The target was the excreted virulence factor EspC (Type VII ESX diderm) from Glycomyces, possibly a single domain of it: MQSIDIDPESLRKGAEQLDQAKASVQARYEQFRTEAESLFDAFGGDDIGSILGEAHTACLEAARECFETNIEGLADYAECLRGFADDYQAADDDAAADLDALFAGLVPQQPVQ

The starting design was an 84-residue minibinder: MKFSSKNLKKFWKTLAEIYLKFLNDFFTDQVEKTDEKLDYLIKKTGNGKFEKLIKKARKRLAKQKKKLEKMERIIEKAEKKLEE

Modelled complex:
Amino acid sequence: MQSIDIDPESLRKGAEQLDQAKASVQARYEQFRTEAESLFDAFGGDDIGSILGEAHTACLEAARECFETNIEGLADYAECLRGFADDYQAADDDAAADLDALFAGLVPQQPVQ
Amino acid sequence: MKFSSKNLKKFWKTLAEIYLKFLNDFFTDQVEKTDEKLDYLIKKTGNGKFEKLIKKARKRLAKQKKKLEKMERIIEKAEKKLEE
């Protein structure tokens, strides 16, 4: 009966990739938030400005909540990968290559940036 | 830089659409793909030790979709009021 021998180093590399994805998302959100908050004074006090200002505030709050939830989810998944690494000691080059391929796409891919 | 009321509405809609698409298409897809890979790992190794942590992450990320829908409704409501 075959068990899977998993390379702890490849699992930890996957966790590092998730940490990088988390950091990239956080940096992008900070940039977006700064730009969005700089627009707060652009809304007038008339009826149109008040409507857009309320929508702006509500959307920015919802976006912040979504972003924080995403960061926590990515952190939880990285913790899972590190836990698997701690649980497994065997090195298997084929398993390591499979894990690298499985997790290679988890970093937010921004090829134009 | 200040925008006219018309330009501000257009700017807001563009930002909201980019953000909604970014979170909905990019992070929801990444979360689903990550979840599938971790589920495969759990089944292949027989290691269910981290199921509680993954369920917690799933619950948080499911809440994200509801918040995106809420943000979409807020934007739609504001646009409808501006057209009245």

The site was a long, mainly helical surface. Target L39, F43 and L52 lay toward one end, Y77, C80 and F84 toward the other, and C59, C66 and N70 in between, with acidic residues alongside. The binder laid two helices against it. All structures and outcomes here were computed, and none was checked by experiment. Each candidate carried swaps in the template, the best binder up to that point.

## Candidate 1

L8K with L82K brought a predicted loss in complex formation. In the template, binder L8 rested on target F43 and L52, and binder L82 also met L52. The variant could not be placed reliably, perhaps because charged lysines suited this greasy patch poorly.

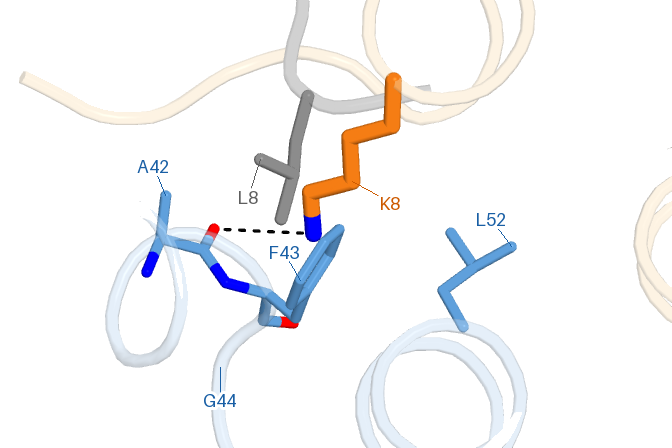
L8K beside target F43 and L52, with the old side chain gray, the new one orange and target residues blue. Throughout, dashed lines are the polar contacts of just the one model drawn; the discussion ignores those that don't recur across predictions.

## Candidate 2

With L23A and M71K, computed affinity seemed lower than the template's. Binder L23 had covered target C66, and binder M71 target C59. No dependable binding arrangement emerged. Shortening one nonpolar side chain and charging the other plausibly weakened the middle of the interface.

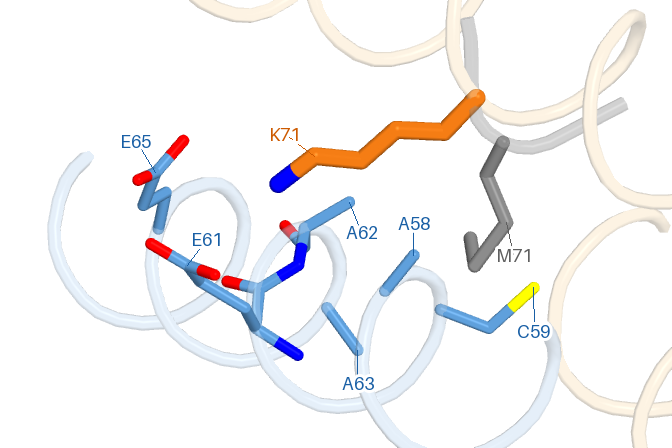
M71K near target C59 and A62, with the variant laid onto the earlier pose.

## Candidate 3

The binder with F11Y and K44E was expected to bind about as avidly as the template. Y11 kept the phenylalanine's contact with target L39, so the added hydroxyl appeared tolerable. E44 reached target I6, where the lysine had no steady partner, and the pose shifted. Neither swap was kept.

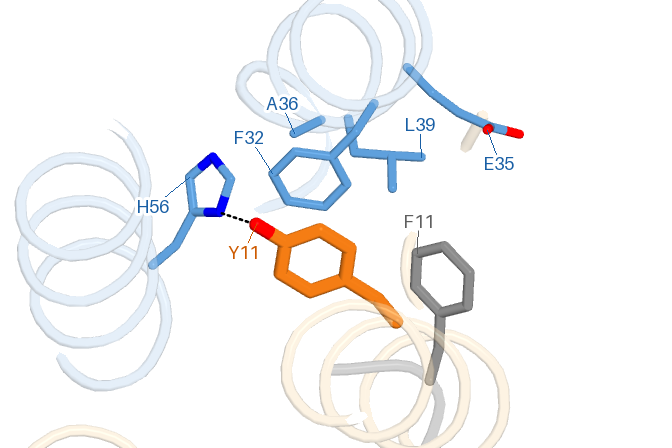
F11Y among target F32, A36 and L39.

## Candidate 4

Relative to the template, L68S with I74R was predicted to bind worse. Binder L68 had only grazed target C66, but binder I74 had nestled against target A55, A58 and C59. The variant's placement was uncertain. A long, charged arginine over those small residues was the likelier cause, though it was not tested alone.

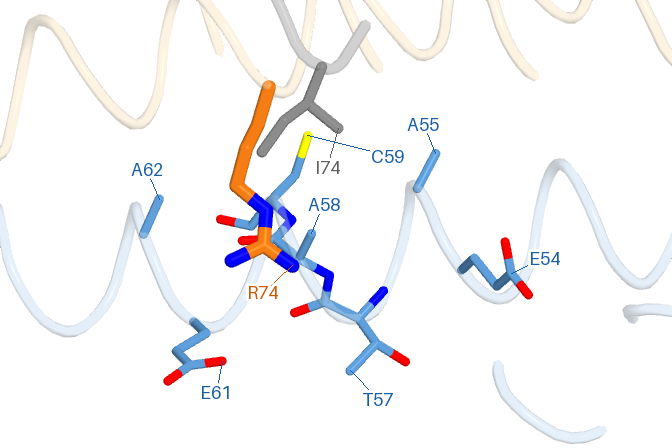
I74R near target A55, A58 and C59, with the variant laid onto the earlier pose.

## Candidate 5

For K49R with K67I, the forecast was better binding. Binder K67 had formed a salt bridge with target E65; isoleucine gave that up, stayed against target E65 and C66, and added A62. R49 only brushed target F84 and D87, losing the lysine's salt bridge to D87 in this model. Nonpolar packing at 67 may have outweighed the lost charge pairs. Both swaps entered the template.

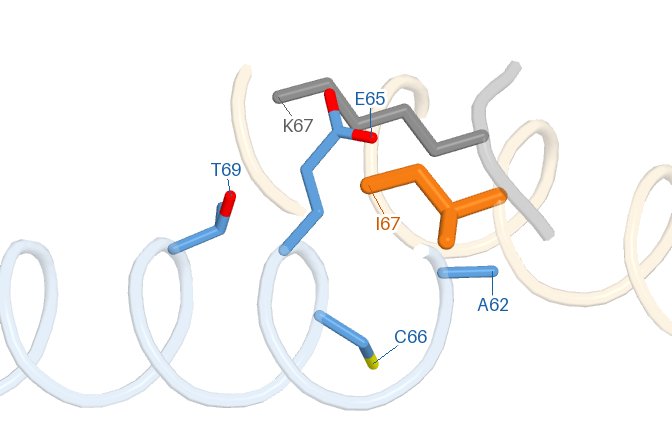
K67I against target A62, E65 and C66.

## Candidate 6

R49Y, L53V and L68T made little difference to predicted complex formation. Y49 settled on target C80, V53 preserved the leucine's contacts with target Y77 and C80, and T68 let go of target C66. A smaller nonpolar residue at 53 thus seemed acceptable in this company. The template stood.

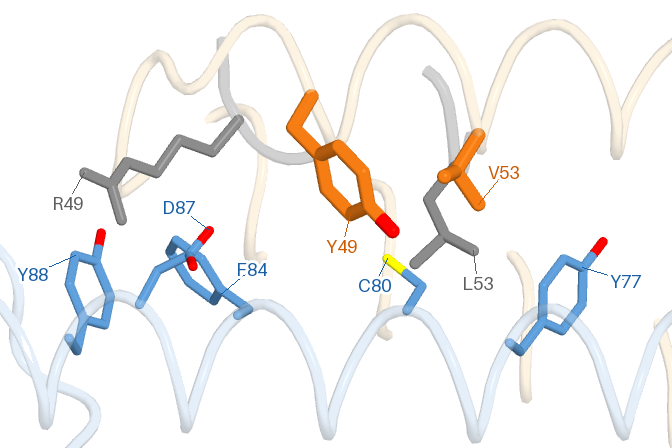
L53V and R49Y near target Y77, C80 and F84.

## Candidate 7

With R60Q and I67L, modelled affinity appeared about the same. Q60 still touched target T69 but lacked the arginine's salt bridge to target D76. L67 retained only target C66, and the pose moved. The contacts did not explain why these losses cost so little. Neither swap was adopted.

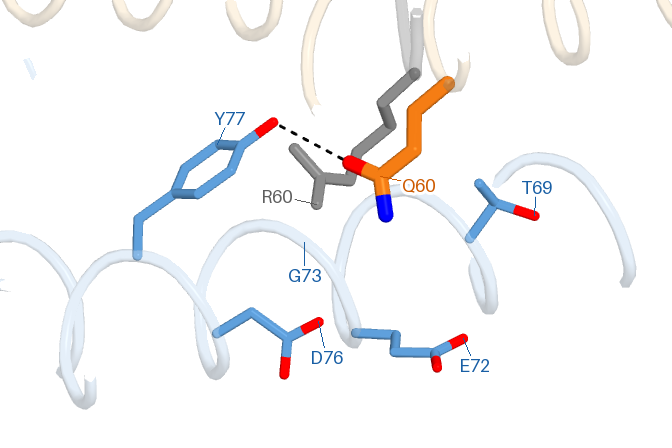
R60Q near target T69, G73 and D76.

## Candidate 8

The binder carrying F22I and K56E was predicted to hold the target about as firmly as the template did. Binder F22 had touched target Y29, F32 and A63, whereas isoleucine reached only F32. Position 56 lost a marginal contact with target D76. An aromatic ring at 22 looked dispensable, but the template was unchanged.

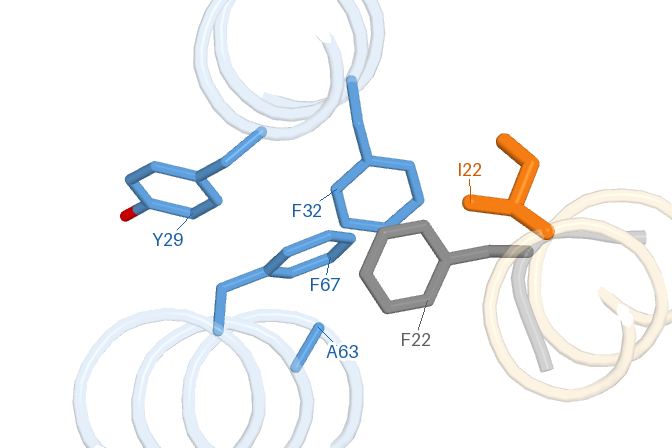
F22I beside target Y29, F32 and A63.

## Candidate 9

Compared with the template, F27I with K37L probably bound better, according to the prediction. I27 packed against target C66, which the phenylalanine had merely skimmed. L37 met target L18, where the lysine had no lasting contact, and binder Q30 gained contact with target N70. Either new nonpolar contact could have helped. Both swaps were carried forward.

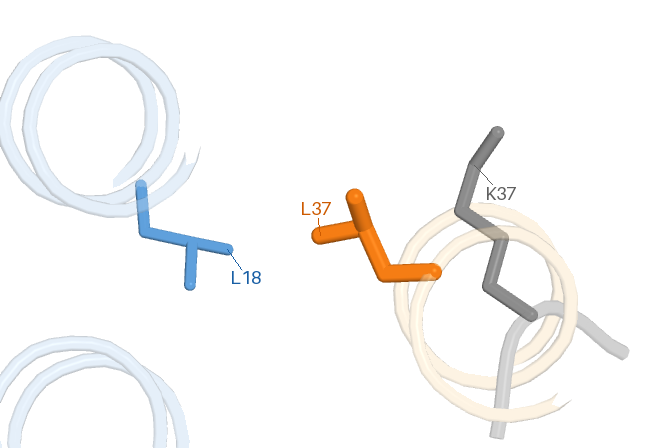
K37L beside target L18, with the old binder laid onto the new pose.

## Candidate 10

For L8Y with F22L, the computed verdict was weaker binding. Y8 hydrogen-bonded to the backbone of target G44 and touched target I48, G49 and L52, but abandoned the leucine's contact with target F43. L22 stayed on target F32. Suspicion fell on position 8, where a hydrogen bond may have been poor payment for lost packing.

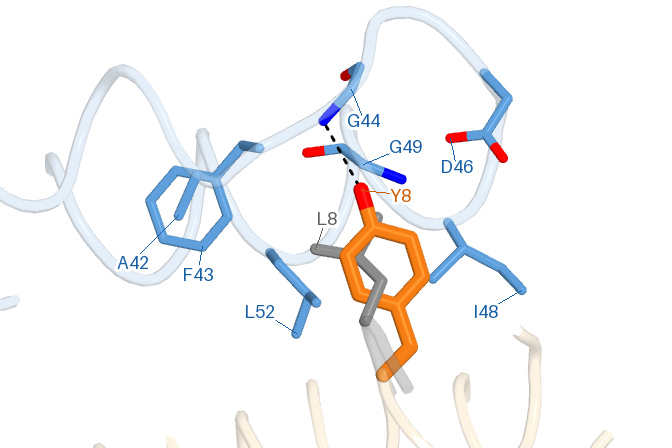
L8Y among target F43, G44, I48 and L52.

## Candidate 11

Y19Q, L23S and L82F together meant a predicted loss of binding. Binder Y19 had lain against target F32, H56 and C59 and hydrogen-bonded to H56; glutamine touched target F67 instead. S23 lost target C66, F82 kept target I48 but lost L52, and the pose shifted. Polar replacements at 19 and 23 plausibly stripped away central packing, though no swap was isolated.

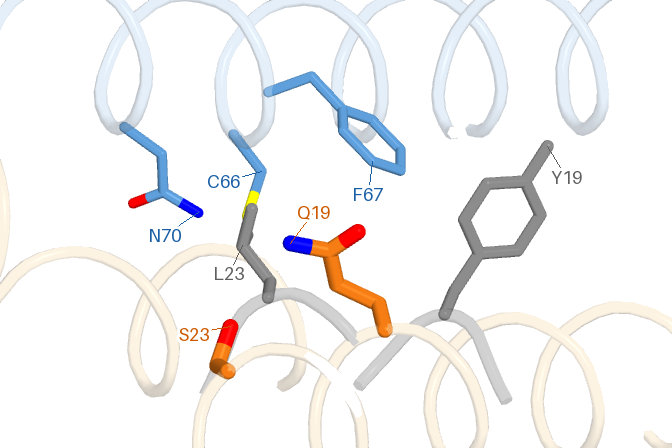
Y19Q and L23S near target C66, F67 and N70, with the old binder laid onto the new pose.

## Candidate 12

With L15F and I27V, predicted affinity fell far below the template's. Position 15 exchanged target L39 and H56 for F32 and A36, while position 27 moved from target C66 to N70. In the altered pose, binder F11 left target F43 and binder Y19 left target H56. The larger ring at 15 may have pried its neighbours away.

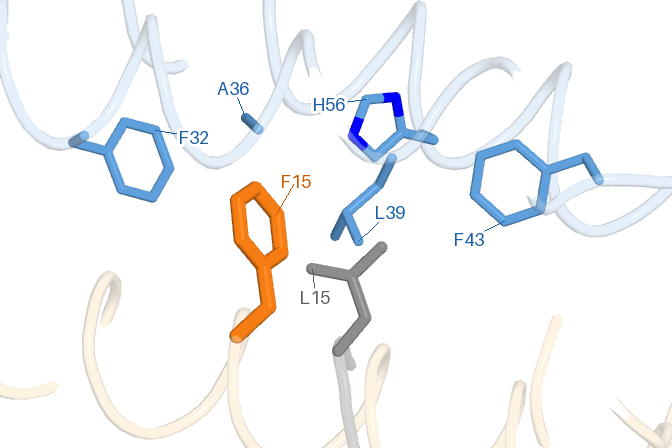
L15F among target F32, A36, L39 and H56.

## Candidate 13

The binder with R49P and L53R was expected to bind far less avidly. In the current template, R49 lay on target F84 and formed a salt bridge with target D87; proline did neither and may have disturbed its helix. R53 paired with target E79 but lost the leucine's contact with target Y77, and the pose changed. The new salt bridge evidently did not compensate.

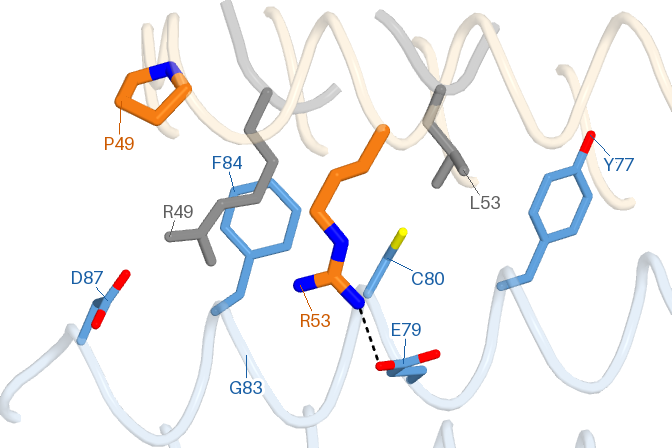
L53R and R49P near target Y77, E79, F84 and D87.

## Candidate 14

Against the template, I18T, F26Y and K63V were predicted to bind worse. Positions 18 and 63 had little or no target contact before or after. Y26 retained target V25 and F67 but traded the phenylalanine's contacts with target C66 and N70 for R28 and P108. Its hydroxyl may have drawn the ring away from the centre of the site.

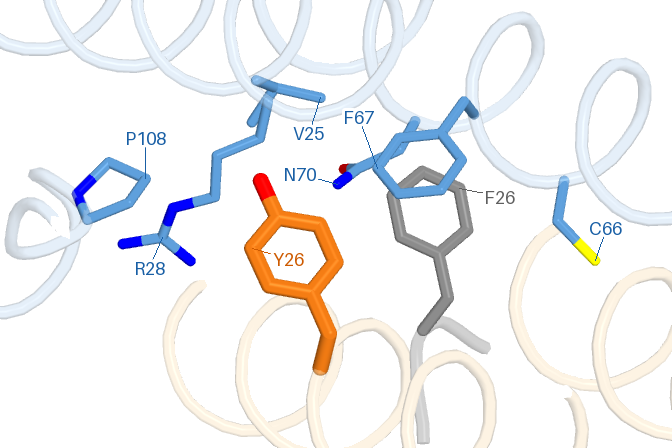
F26Y among target V25, R28, C66, F67 and N70.

## Candidate 15

For Q30G, R49K and L53A, the prediction was poorer binding. G30 lost the glutamine's hydrogen bond to target N70, and glycine also tends to loosen helices. K49 scarcely reached target D87. A53 left target Y77 and only grazed C80, suggesting that alanine was too small where valine had sufficed. Any of these losses could have contributed.

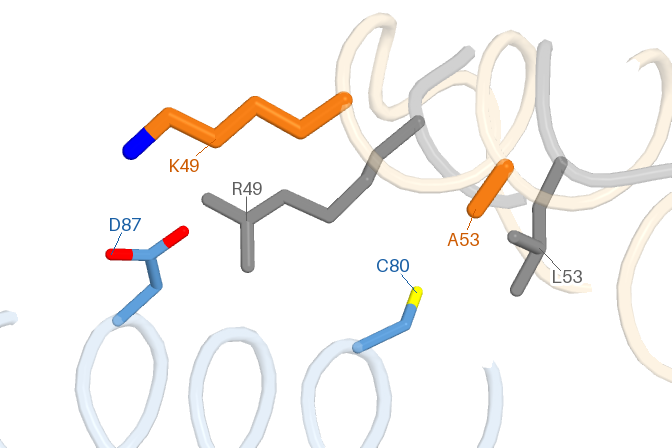
R49K and L53A near target C80 and D87, with the old binder laid onto the new pose.

## Candidate 16

I74L with I75S produced a large predicted loss in complex formation. L74 held target A58 and C59 but no longer A55, and S75 lost the isoleucine's contact with C59. Farther off, binder F26 and Q30 lost packing against target N70. This patch seemed sensitive to side-chain shape, polarity or both.

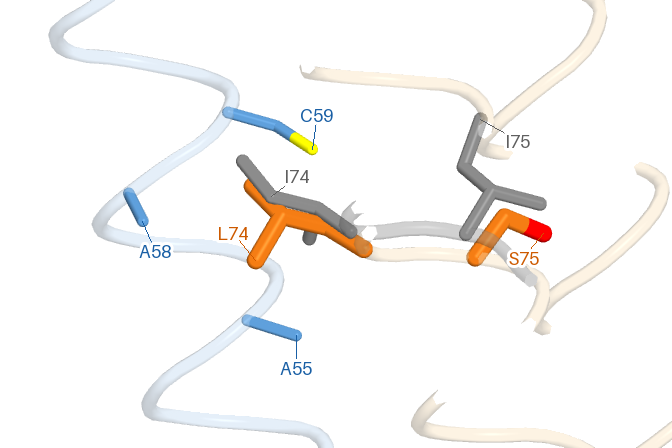
I74L and I75S near target A55, A58 and C59, with the old binder laid onto the new pose.

## Candidate 17

With T14K, F22L and Q30S, computed affinity appeared higher than the template's. Position 14 had no steady target contact either way, L22 remained on target F32, and the shorter S30 preserved the hydrogen bond to target N70. Binder Y19 gained target A63. These modest changes did not clearly explain the gain, but they strengthened the suspicion that L8Y had hurt candidate 10. All three swaps were kept.

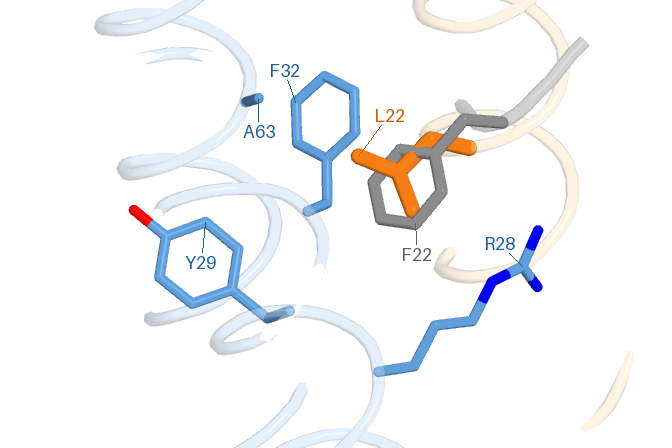
F22L near target Y29, F32 and A63.

## The resulting binder

Candidate 17 was the best overall, with a confidently modelled interface and far better predicted binding than the start. It carried T14K, F22L, F27I, Q30S, K37L, K49R and K67I, although I27 and L37 were not among its final steady contacts.

Its sequence was: MKFSSKNLKKFWKKLAEIYLKLLNDFITDSVEKTDELLDYLIKKTGNGRFEKLIKKARKRLAKQKKILEKMERIIEKAEKKLEE

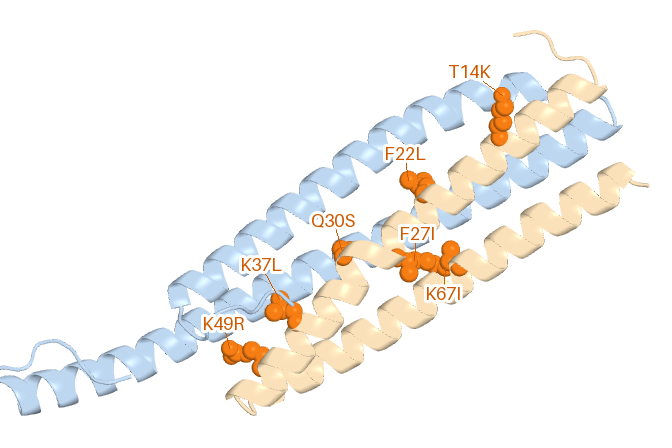
The final complex, with the target pale blue, the binder pale orange and side chains differing from the start as orange spheres.

## What the target wanted

The predictions favored close-fitting nonpolar side chains along both helices. Binder L8, F11, W12, L15 and L82 covered the patch around target L39, F43, L52 and H56. Binder Y19, L23 and F26 held the centre, while binder I67, M71, I74 and I75 followed the target helix from A55 to C66. Binder F50 and a medium-sized aliphatic residue at 53 covered the region of target Y77, C80 and F84. At binder position 22, an aliphatic residue was enough.

Polar contacts complemented this packing: binder Y19 with target H56, binder S30 with target N70, and binder R49 with target D87, though tyrosine at 49 was tolerated.

Because swaps came in groups, the warnings were inferences. The predictions disfavored charge at binder 8, 53, 71, 74 and 82, larger rings at 8 and 15, tyrosine at 26, proline at 49, glycine at 30, and small or polar replacements at 19, 23, 53 and 75. A new hydrogen bond or salt bridge did not appear to repay lost nonpolar packing.